# Fitting a nanobody to a PadR family regulator

The surface this nanobody covers spans helices, strands and loops of a DNA-binding PadR family transcriptional regulator from Oceanotoga.

Target sequence: MKRCNNVLKGKGWLMSAFLLLIIAEKPIHGYNIGKKLGEFGINLKGVSNKGRIYTFLSSYEEEGYIESNWDTQYSPPRKIYNITQKGLEYLNSIEEEIVIMKDYLDHFSDRLANIKNRQG

Starting nanobody: QVQLVESGGGLVQAGGSLRLSCAASGNIGKDFLIGWYRQTPGSQRELVATIAYRRGNFAGNTNYVDSVKGRFTISGDNAKNTVYLQMSSLKPEDTAVYYCNLVDDPTEDLPEKNYWGQGTQVTVSS

Co-folded model of the target and the binder:
Amino acid sequence: MKRCNNVLKGKGWLMSAFLLLIIAEKPIHGYNIGKKLGEFGINLKGVSNKGRIYTFLSSYEEEGYIESNWDTQYSPPRKIYNITQKGLEYLNSIEEEIVIMKDYLDHFSDRLANIKNRQG
Amino acid sequence: QVQLVESGGGLVQAGGSLRLSCAASGNIGKDFLIGWYRQTPGSQRELVATIAYRRGNFAGNTNYVDSVKGRFTISGDNAKNTVYLQMSSLKPEDTAVYYCNLVDDPTEDLPEKNYWGQGTQVTVSS
């Protein structure tokens, strides 16, 4: 993949990227994903944020990046998500966009520091 | 609200066959799991078989307790939202009340839901 043309990603895209990362780390039940996102500082306040997670899960499953299975060892059974090989390849492609984002944030910090130095 | 209606139970001789049906209706999510459980008096409900409904289809992701493998088959009818348990080579040990269970995948505003039918009696005479 060549350079990403859209370097300004919203909070929704970032949430979806961490969602995929969390599933890639280990199989996980959907309701636990919100807790895991919180560990990265992603705040899921409000009812609509839970629905957003399940929308991302549905989309990723449609694209073949994740798959789900019912674990019947629990009562009631729990839906568990796993990353696929296609999902791992997609996660690797997200790295390029993350690197670009980090670079832009570094530039922002540098310019802000220059402003503070002129005041001082 | 989800309703589950079981049918097809009854009295059968050992070695015989029965077909149980579970018709699901109501506001069901896009993905769900239907299972058959059985219970004898004084015992907890035992899982018998499950089948997953995924993206508009009963996907053939089935699971069975070891004691019924090769004898029972679970299947689904997409058009009717109905699940069947075909029971063959029935034994007196299969005598129980059979319950249909549905576990619904959460929607954006709701947690997972767990629904039970009223049960249907299966009696296998020796």
């Amino acid at each position: 993949m060549k350079r990403c043309n859209n370097v300004l990603k919203g909070k929704g895209w970032l949430m979806s990227a961490f969602l995929l990362l969390i599933i890639a780390e280990k199989p996980i039940h959907g309701y636990n994903i919100g807790k895991k996102l919180g560990e990265f500082g992603i705040n899921l306040k409000g009812v609509s944020n839970k629905g957003r997670i399940y929308t991302f899960l549905s989309s990723y499953e449609e694209e073949g990046y994740i798959e789900s299975n019912w674990d019947t060892q629990y009562s009631p059974p729990r839906k568990i998500y796993n990353i696929t090989q296609k999902g791992l390849e997609y996660l690797n492609s997200i790295e390029e966009e993350i690197v670009i984002m980090k670079d832009y944030l570094d530039h922002f910090s540098d310019r802000l520091a220059n402003i503070k130095n002129r005041q001082g | 609200q989800v309703q589950l209606v079981e049918s097809g139970g009854g009295l059968v001789q050992a070695g015989g066959s029965l077909r149980l049906s579970c018709a699901a209706s109501g506001n069901i999510g896009k993905d769900f799991l239907i299972g058959w459980y059985r219970q004898t008096p004084g015992s907890q409900r035992e899982l018998v078989a499950t089948i997953a409904y995924r993206r508009g289809n009963f996907a053939g992701n089935t699971n069975y307790v070891d004691s019924v493998k090769g004898r029972f088959t679970i299947s689904g009818d997409n058009a009717k939202n109905t699940v069947y348990l075909q029971m063959s080579s029935l034994k007196p040990e299969d005598t129980a009340v059979y319950y249909c269970n549905l576990v619904d995948d959460p929607t954006e505003d709701l947690p997972e839901k767990n629904y039970w039918g009223q049960g249907t009696q299966v009696t296998v005479s020796s």

Every structure and outcome here is a computed prediction, not a laboratory measurement. Numbering runs sequentially along each chain, without an antibody scheme. Each round mutates the binder's parent sequence, meaning the best design so far, and is compared with it.

## Round 1: R55N, V103W, D105Q

Are these mutations likely to hurt the interaction with the target?

Prediction: Yes, they likely hurt it. In the parent sequence, CDR2 Arg55 rests against target Glu61. In CDR3, Val103 packs against target Trp70 and Pro77, and Asp105 forms a salt bridge with target Lys79. The variant cannot be placed reliably, but tryptophan may crowd a site that accommodates valine.

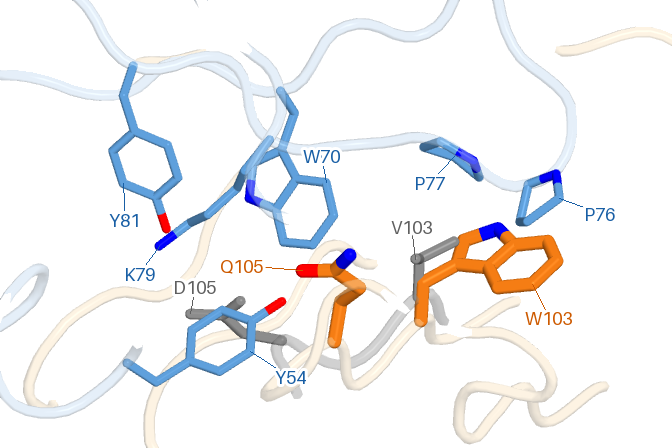
V103W and D105Q, with old side chains gray, new ones orange and target residues, including Trp70, Pro77 and Lys79, blue. Throughout, dashed lines are the polar contacts of just the one model drawn; a bond that most other predictions lack is treated as absent in the text.

## Round 2: F32L, V103G

Does this variant gain or lose predicted affinity?

Prediction: It loses affinity. CDR1 Phe32 only grazes target Trp70, whereas binder Val103 sits against it. Glycine may leave a nonpolar gap there, although no dependable pose emerges to show this.

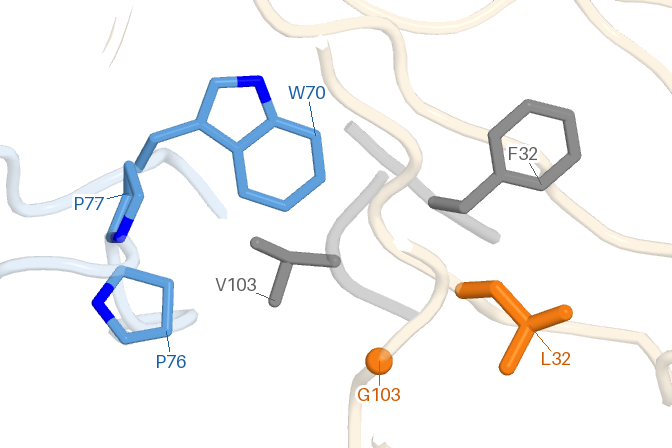
V103G and F32L beside target Trp70, Pro76 and Pro77.

## Round 3: V103K, D105W

Is this variant expected to bind more tightly than the parent sequence?

Prediction: No, less tightly. Its placement is uncertain. Lysine would bring a charge to target Trp70 and Pro77, while tryptophan replaces the acid paired with target Lys79 with a bulky ring. Either could be costly.

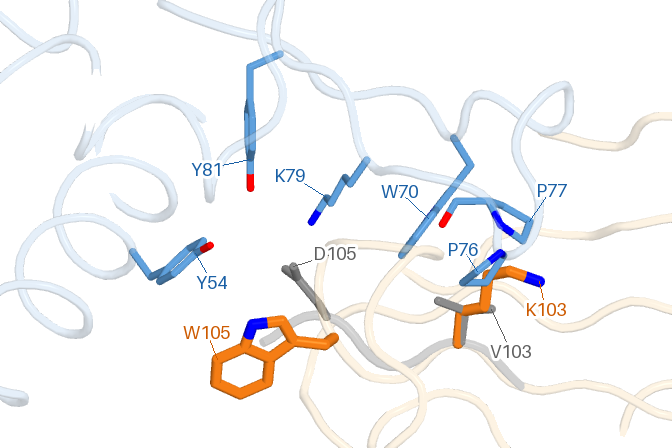
D105W and V103K, laid onto the parent's pose, near target Trp70, Pro77 and Lys79.

## Round 4: F32M, L33E, P106Q

True or false: these mutations are predicted to favor binding.

Prediction: False; they would disfavor it. CDR1 Leu33 covers target Trp70 and Pro77, while binder Phe32 and CDR3 Pro106 merely brush target Trp70 and Tyr54, respectively. A carboxylate on that nonpolar patch is a plausible cause, but the variant has no trustworthy pose.

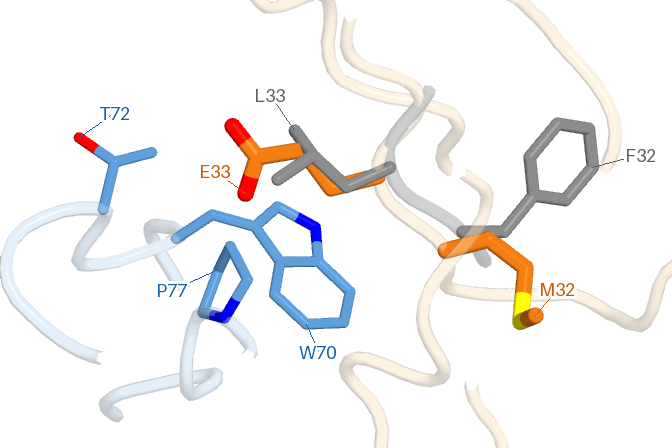
L33E and F32M, superimposed on the parent's pose, with target Trp70, Thr72 and Pro77.

## Round 5: R55Q, D109S

Is this pair likely to weaken the interaction?

Prediction: No, it probably stays about the same, and the parent sequence is kept. Binder Gln55 gives up arginine's contact with target Glu61. CDR3 Asp109 lies against target Val47, whereas its serine replacement skims target Lys50. The pose shifts and binder Pro106 meets target Lys79, perhaps offsetting the losses.

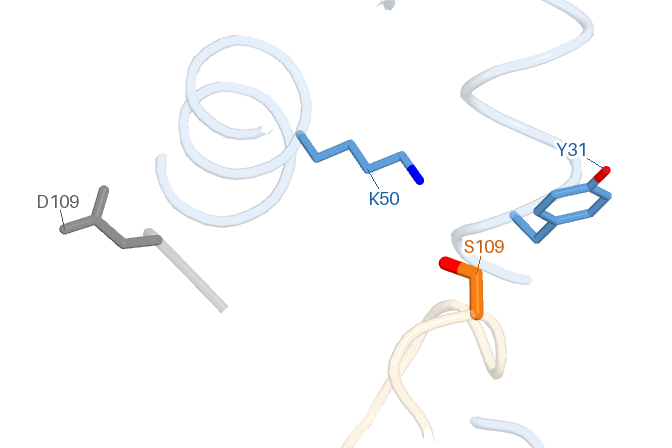
D109S near target Tyr31 and Lys50, with the old binder laid onto the new pose.

## Round 6: R54G, D105S

Does modelled affinity rise or fall with these mutations?

Prediction: Neither; it is roughly unchanged, so the parent sequence stands. Replacing CDR2 Arg54 removes a salt bridge to target Glu61 and a hydrogen bond to the backbone of target Ser68. Binder Ser105 trades the bridge to target Lys79 for packing against target Trp70. Either these bridges contribute little, or the new contact compensates.

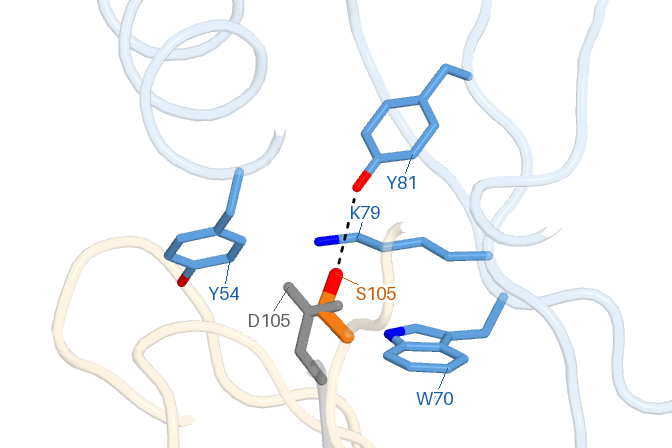
D105S among target Tyr54, Trp70, Lys79 and Tyr81.

## Round 7: L33S, D105W, P106L

Is this variant predicted to hold the target more tightly?

Prediction: No, less tightly. Serine offers little of leucine's nonpolar surface to target Trp70 and Pro77, and tryptophan cannot form a salt bridge with target Lys79. Binder Pro106, lightly touching target Tyr54, may also help shape its loop. Without a reliable pose, these remain possibilities.

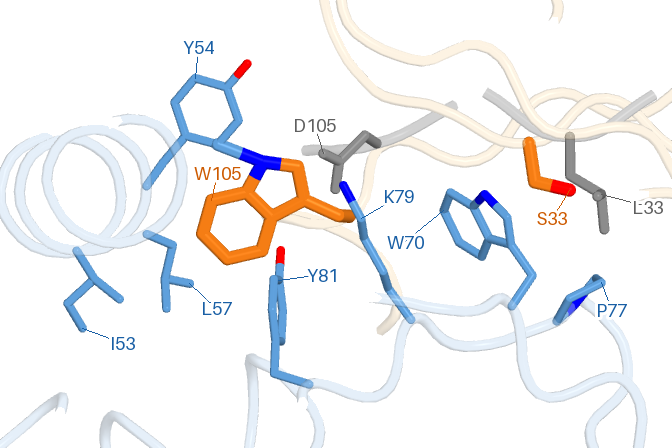
D105W and L33S with target residues including Tyr54, Trp70, Pro77 and Lys79.

## Round 8: D105E, N114E

True or false: relative to the parent sequence, this pair is expected to favor binding.

Prediction: True, and both mutations are carried forward. Binder Glu105 keeps the salt bridge to target Lys79, and CDR3 Glu114 packs against target Pro76 as asparagine does. Binder Pro111 gains packing against target Tyr31, and binder Glu112 gains a hydrogen bond to the backbone of target Lys79. The longer side chains may let CDR3 settle better, though neither earns the credit alone.

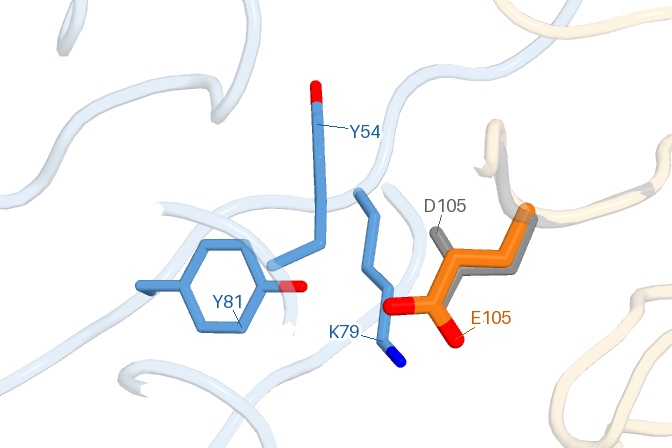
D105E beside target Tyr54, Lys79 and Tyr81.

## Round 9: D31Y, V103P, E114K

Would you expect these mutations to harm the interaction?

Prediction: Yes, probably severely. CDR1 Asp31 bridges to target Lys79 despite lying near the like-charged target Glu61. The variant removes that acid, constrains the backbone facing target Trp70 and Pro77, and reverses the charge beside target Pro76. Its pose is unresolved, and any of the three could matter.

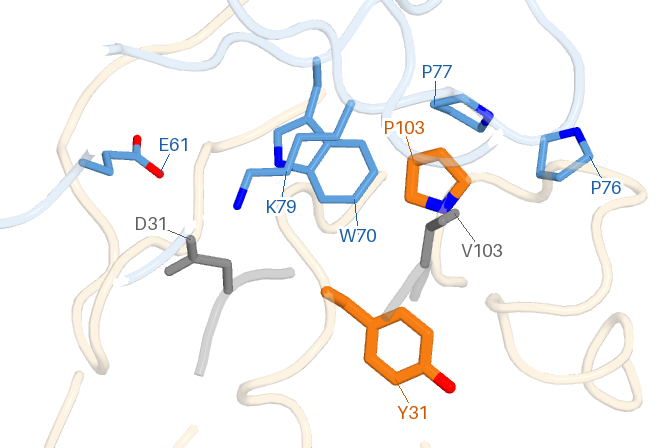
D31Y and V103P, laid onto the parent's pose, near target Glu61, Trp70, Pro77 and Lys79.

## Round 10: F32Y, P111K

Does this variant gain or lose computed affinity?

Prediction: It gains affinity and becomes the parent sequence. Binder Tyr32 grazes target Trp70 just as phenylalanine does, and CDR3 Lys111 touches target Tyr31 less than proline does. Those contacts do not explain the gain. Binder Leu110, however, now packs against target Lys50 and Ile53, possibly because losing the neighboring proline frees the loop.

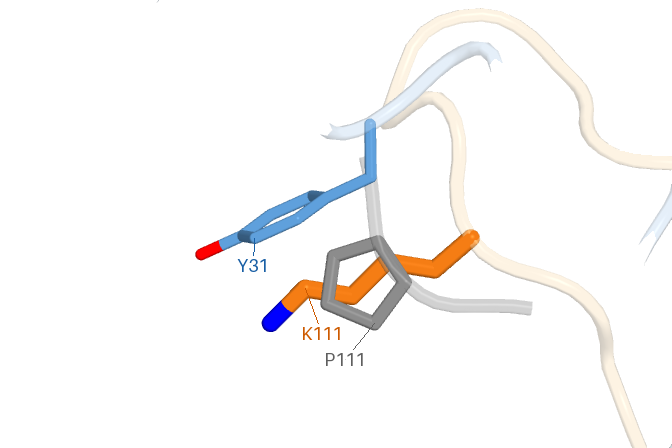
P111K next to target Tyr31.

## Round 11: L33V, P106L

Is binding predicted to be tighter with this pair?

Prediction: No, far weaker. In the parent sequence, Pro106 now lies against target Lys79, and Leu33 still covers target Trp70 and Pro77. Valine may fall short of that patch, or replacing proline may reshape CDR3. No convincing pose distinguishes the two.

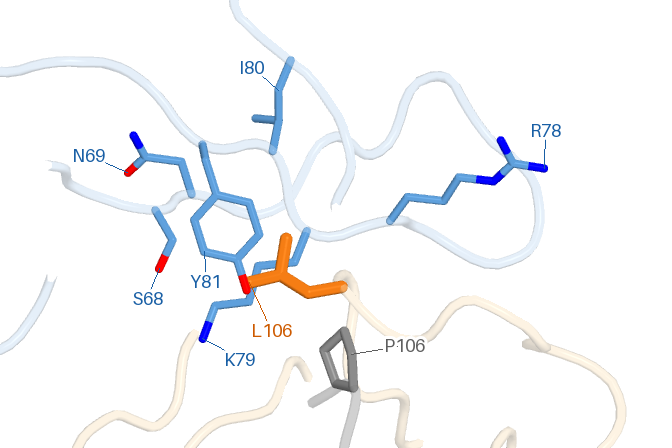
P106L, superimposed on the parent's pose, with target residues including Ser68, Lys79 and Tyr81.

## Round 12: R54K, T107P, D109T

True or false: these mutations would favor modelled binding.

Prediction: True, and all three join the parent sequence. Binder Lys54 keeps the salt bridge to target Glu61 and adds hydrogen bonds to the backbone and side chain of target Ser68. CDR3 Pro107 turns a glancing contact with target Tyr54 into packing, as suits a proline beside an aromatic ring. Binder Thr109 skims target Lys50, as aspartate does, and also target Tyr31.

Elsewhere, binder Pro106 leaves target Lys79, while binder Glu105 gains packing against target Lys79 and Tyr81 and a hydrogen bond to the latter. The benefit may be shared among these changes.

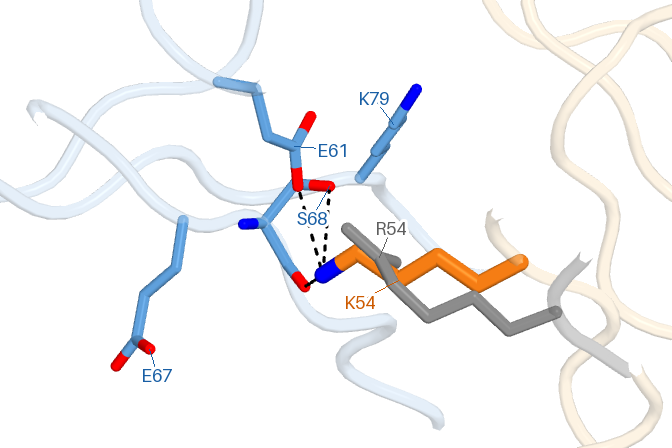
R54K with target Glu61, Glu67, Ser68 and Lys79.

## Round 13: E108K, E114D

Is this pair likely to hurt the interaction?

Prediction: Yes, it likely does. CDR3 Glu108 brushes target Lys50, whereas lysine finds no lasting contact, perhaps through charge repulsion. Binder Asp114 still meets target Pro76, but binder Glu105 loses its packing against target Tyr81.

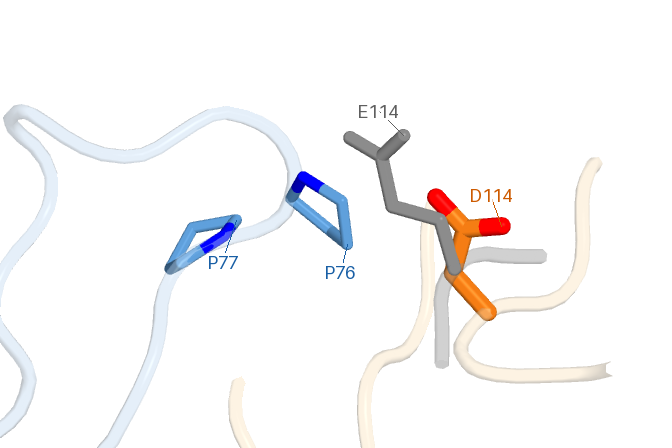
E114D beside target Pro76 and Pro77.

## Round 14: K30R, D31I

Is predicted affinity gained or lost with these mutations?

Prediction: It is lost, by a large margin. CDR1 Lys30 scarcely reaches target Tyr54, and arginine preserves its charge. Losing the bridge from binder Asp31 to target Lys79 seems the likelier cause, although the variant cannot be positioned with confidence.

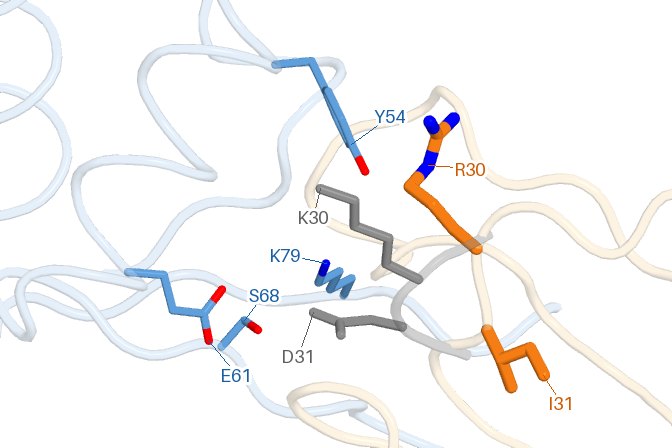
D31I and K30R, laid onto the parent's pose, near target Tyr54, Glu61 and Lys79.

## Round 15: L33I, L110F, K111Y

Is this variant expected to bind more tightly than the parent sequence?

Prediction: No, much less tightly. Binder Ile33 retains contact with target Trp70 and Pro77. Binder Leu110 nestles among target Gly30, Lys50, Ile53 and Tyr54, with a backbone hydrogen bond to target Tyr31. Phenylalanine adds packing against target Tyr31 and Leu57 but loses that bond and the target Lys50 contact. Binder Tyr111 gives up lysine's packing against target Tyr31.

Binder Val103 gains target Pro76, but framework Leu47 leaves target Thr72, and binder Glu105 stops packing against target Lys79 and Tyr81. The bulkier rings may displace the binder.

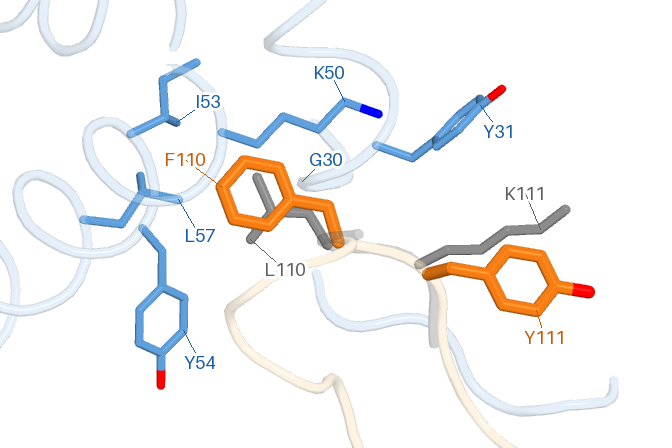
L110F and K111Y with target Gly30, Tyr31, Lys50, Ile53, Tyr54 and Leu57.

## What this target wants from a binder

The best design comes from round 12 and is predicted to bind far better than the start, with a moderately confident interface. It carries F32Y, R54K, D105E, T107P, D109T, P111K and N114E.

Final sequence: QVQLVESGGGLVQAGGSLRLSCAASGNIGKDYLIGWYRQTPGSQRELVATIAYKRGNFAGNTNYVDSVKGRFTISGDNAKNTVYLQMSSLKPEDTAVYYCNLVDEPPETLKEKEYWGQGTQVTVSS

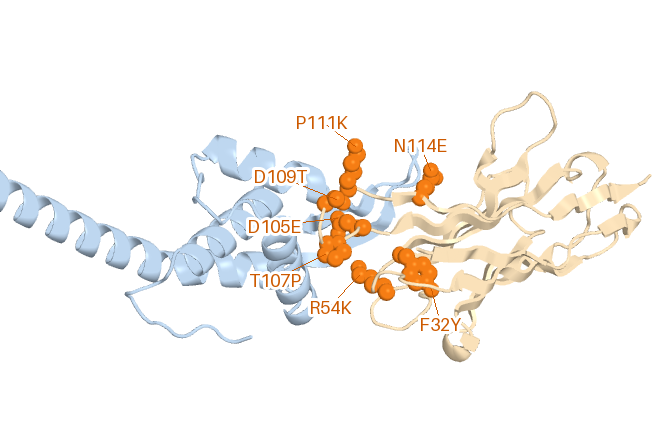
The final complex, with the target pale blue, the binder pale orange and mutated side chains as orange spheres.

The predictions favor closely fitted nonpolar side chains: binder Leu33 and Val103 over target Trp70 and Pro77, binder Pro107 against target Tyr54, and binder Leu110 against the target's helices.

Around these, they favor acids at binder positions 31 and 105 near target Lys79, and glutamate at 114 beside target Pro76. Lysine suits binder position 54, facing target Glu61 and Ser68, although round 6 suggests the charges at 54 and 105 are not essential. Binder Glu112 adds hydrogen bonds to target His29 and the Lys79 backbone, while framework Leu47 and Asn63 hold target Thr72.

The predictions argue against replacing binder Asp31, Leu33, Val103 or Pro106, and against large aromatics at binder positions 105, 110 and 111. Every round combines mutations, so each of these single-position preferences is an inference.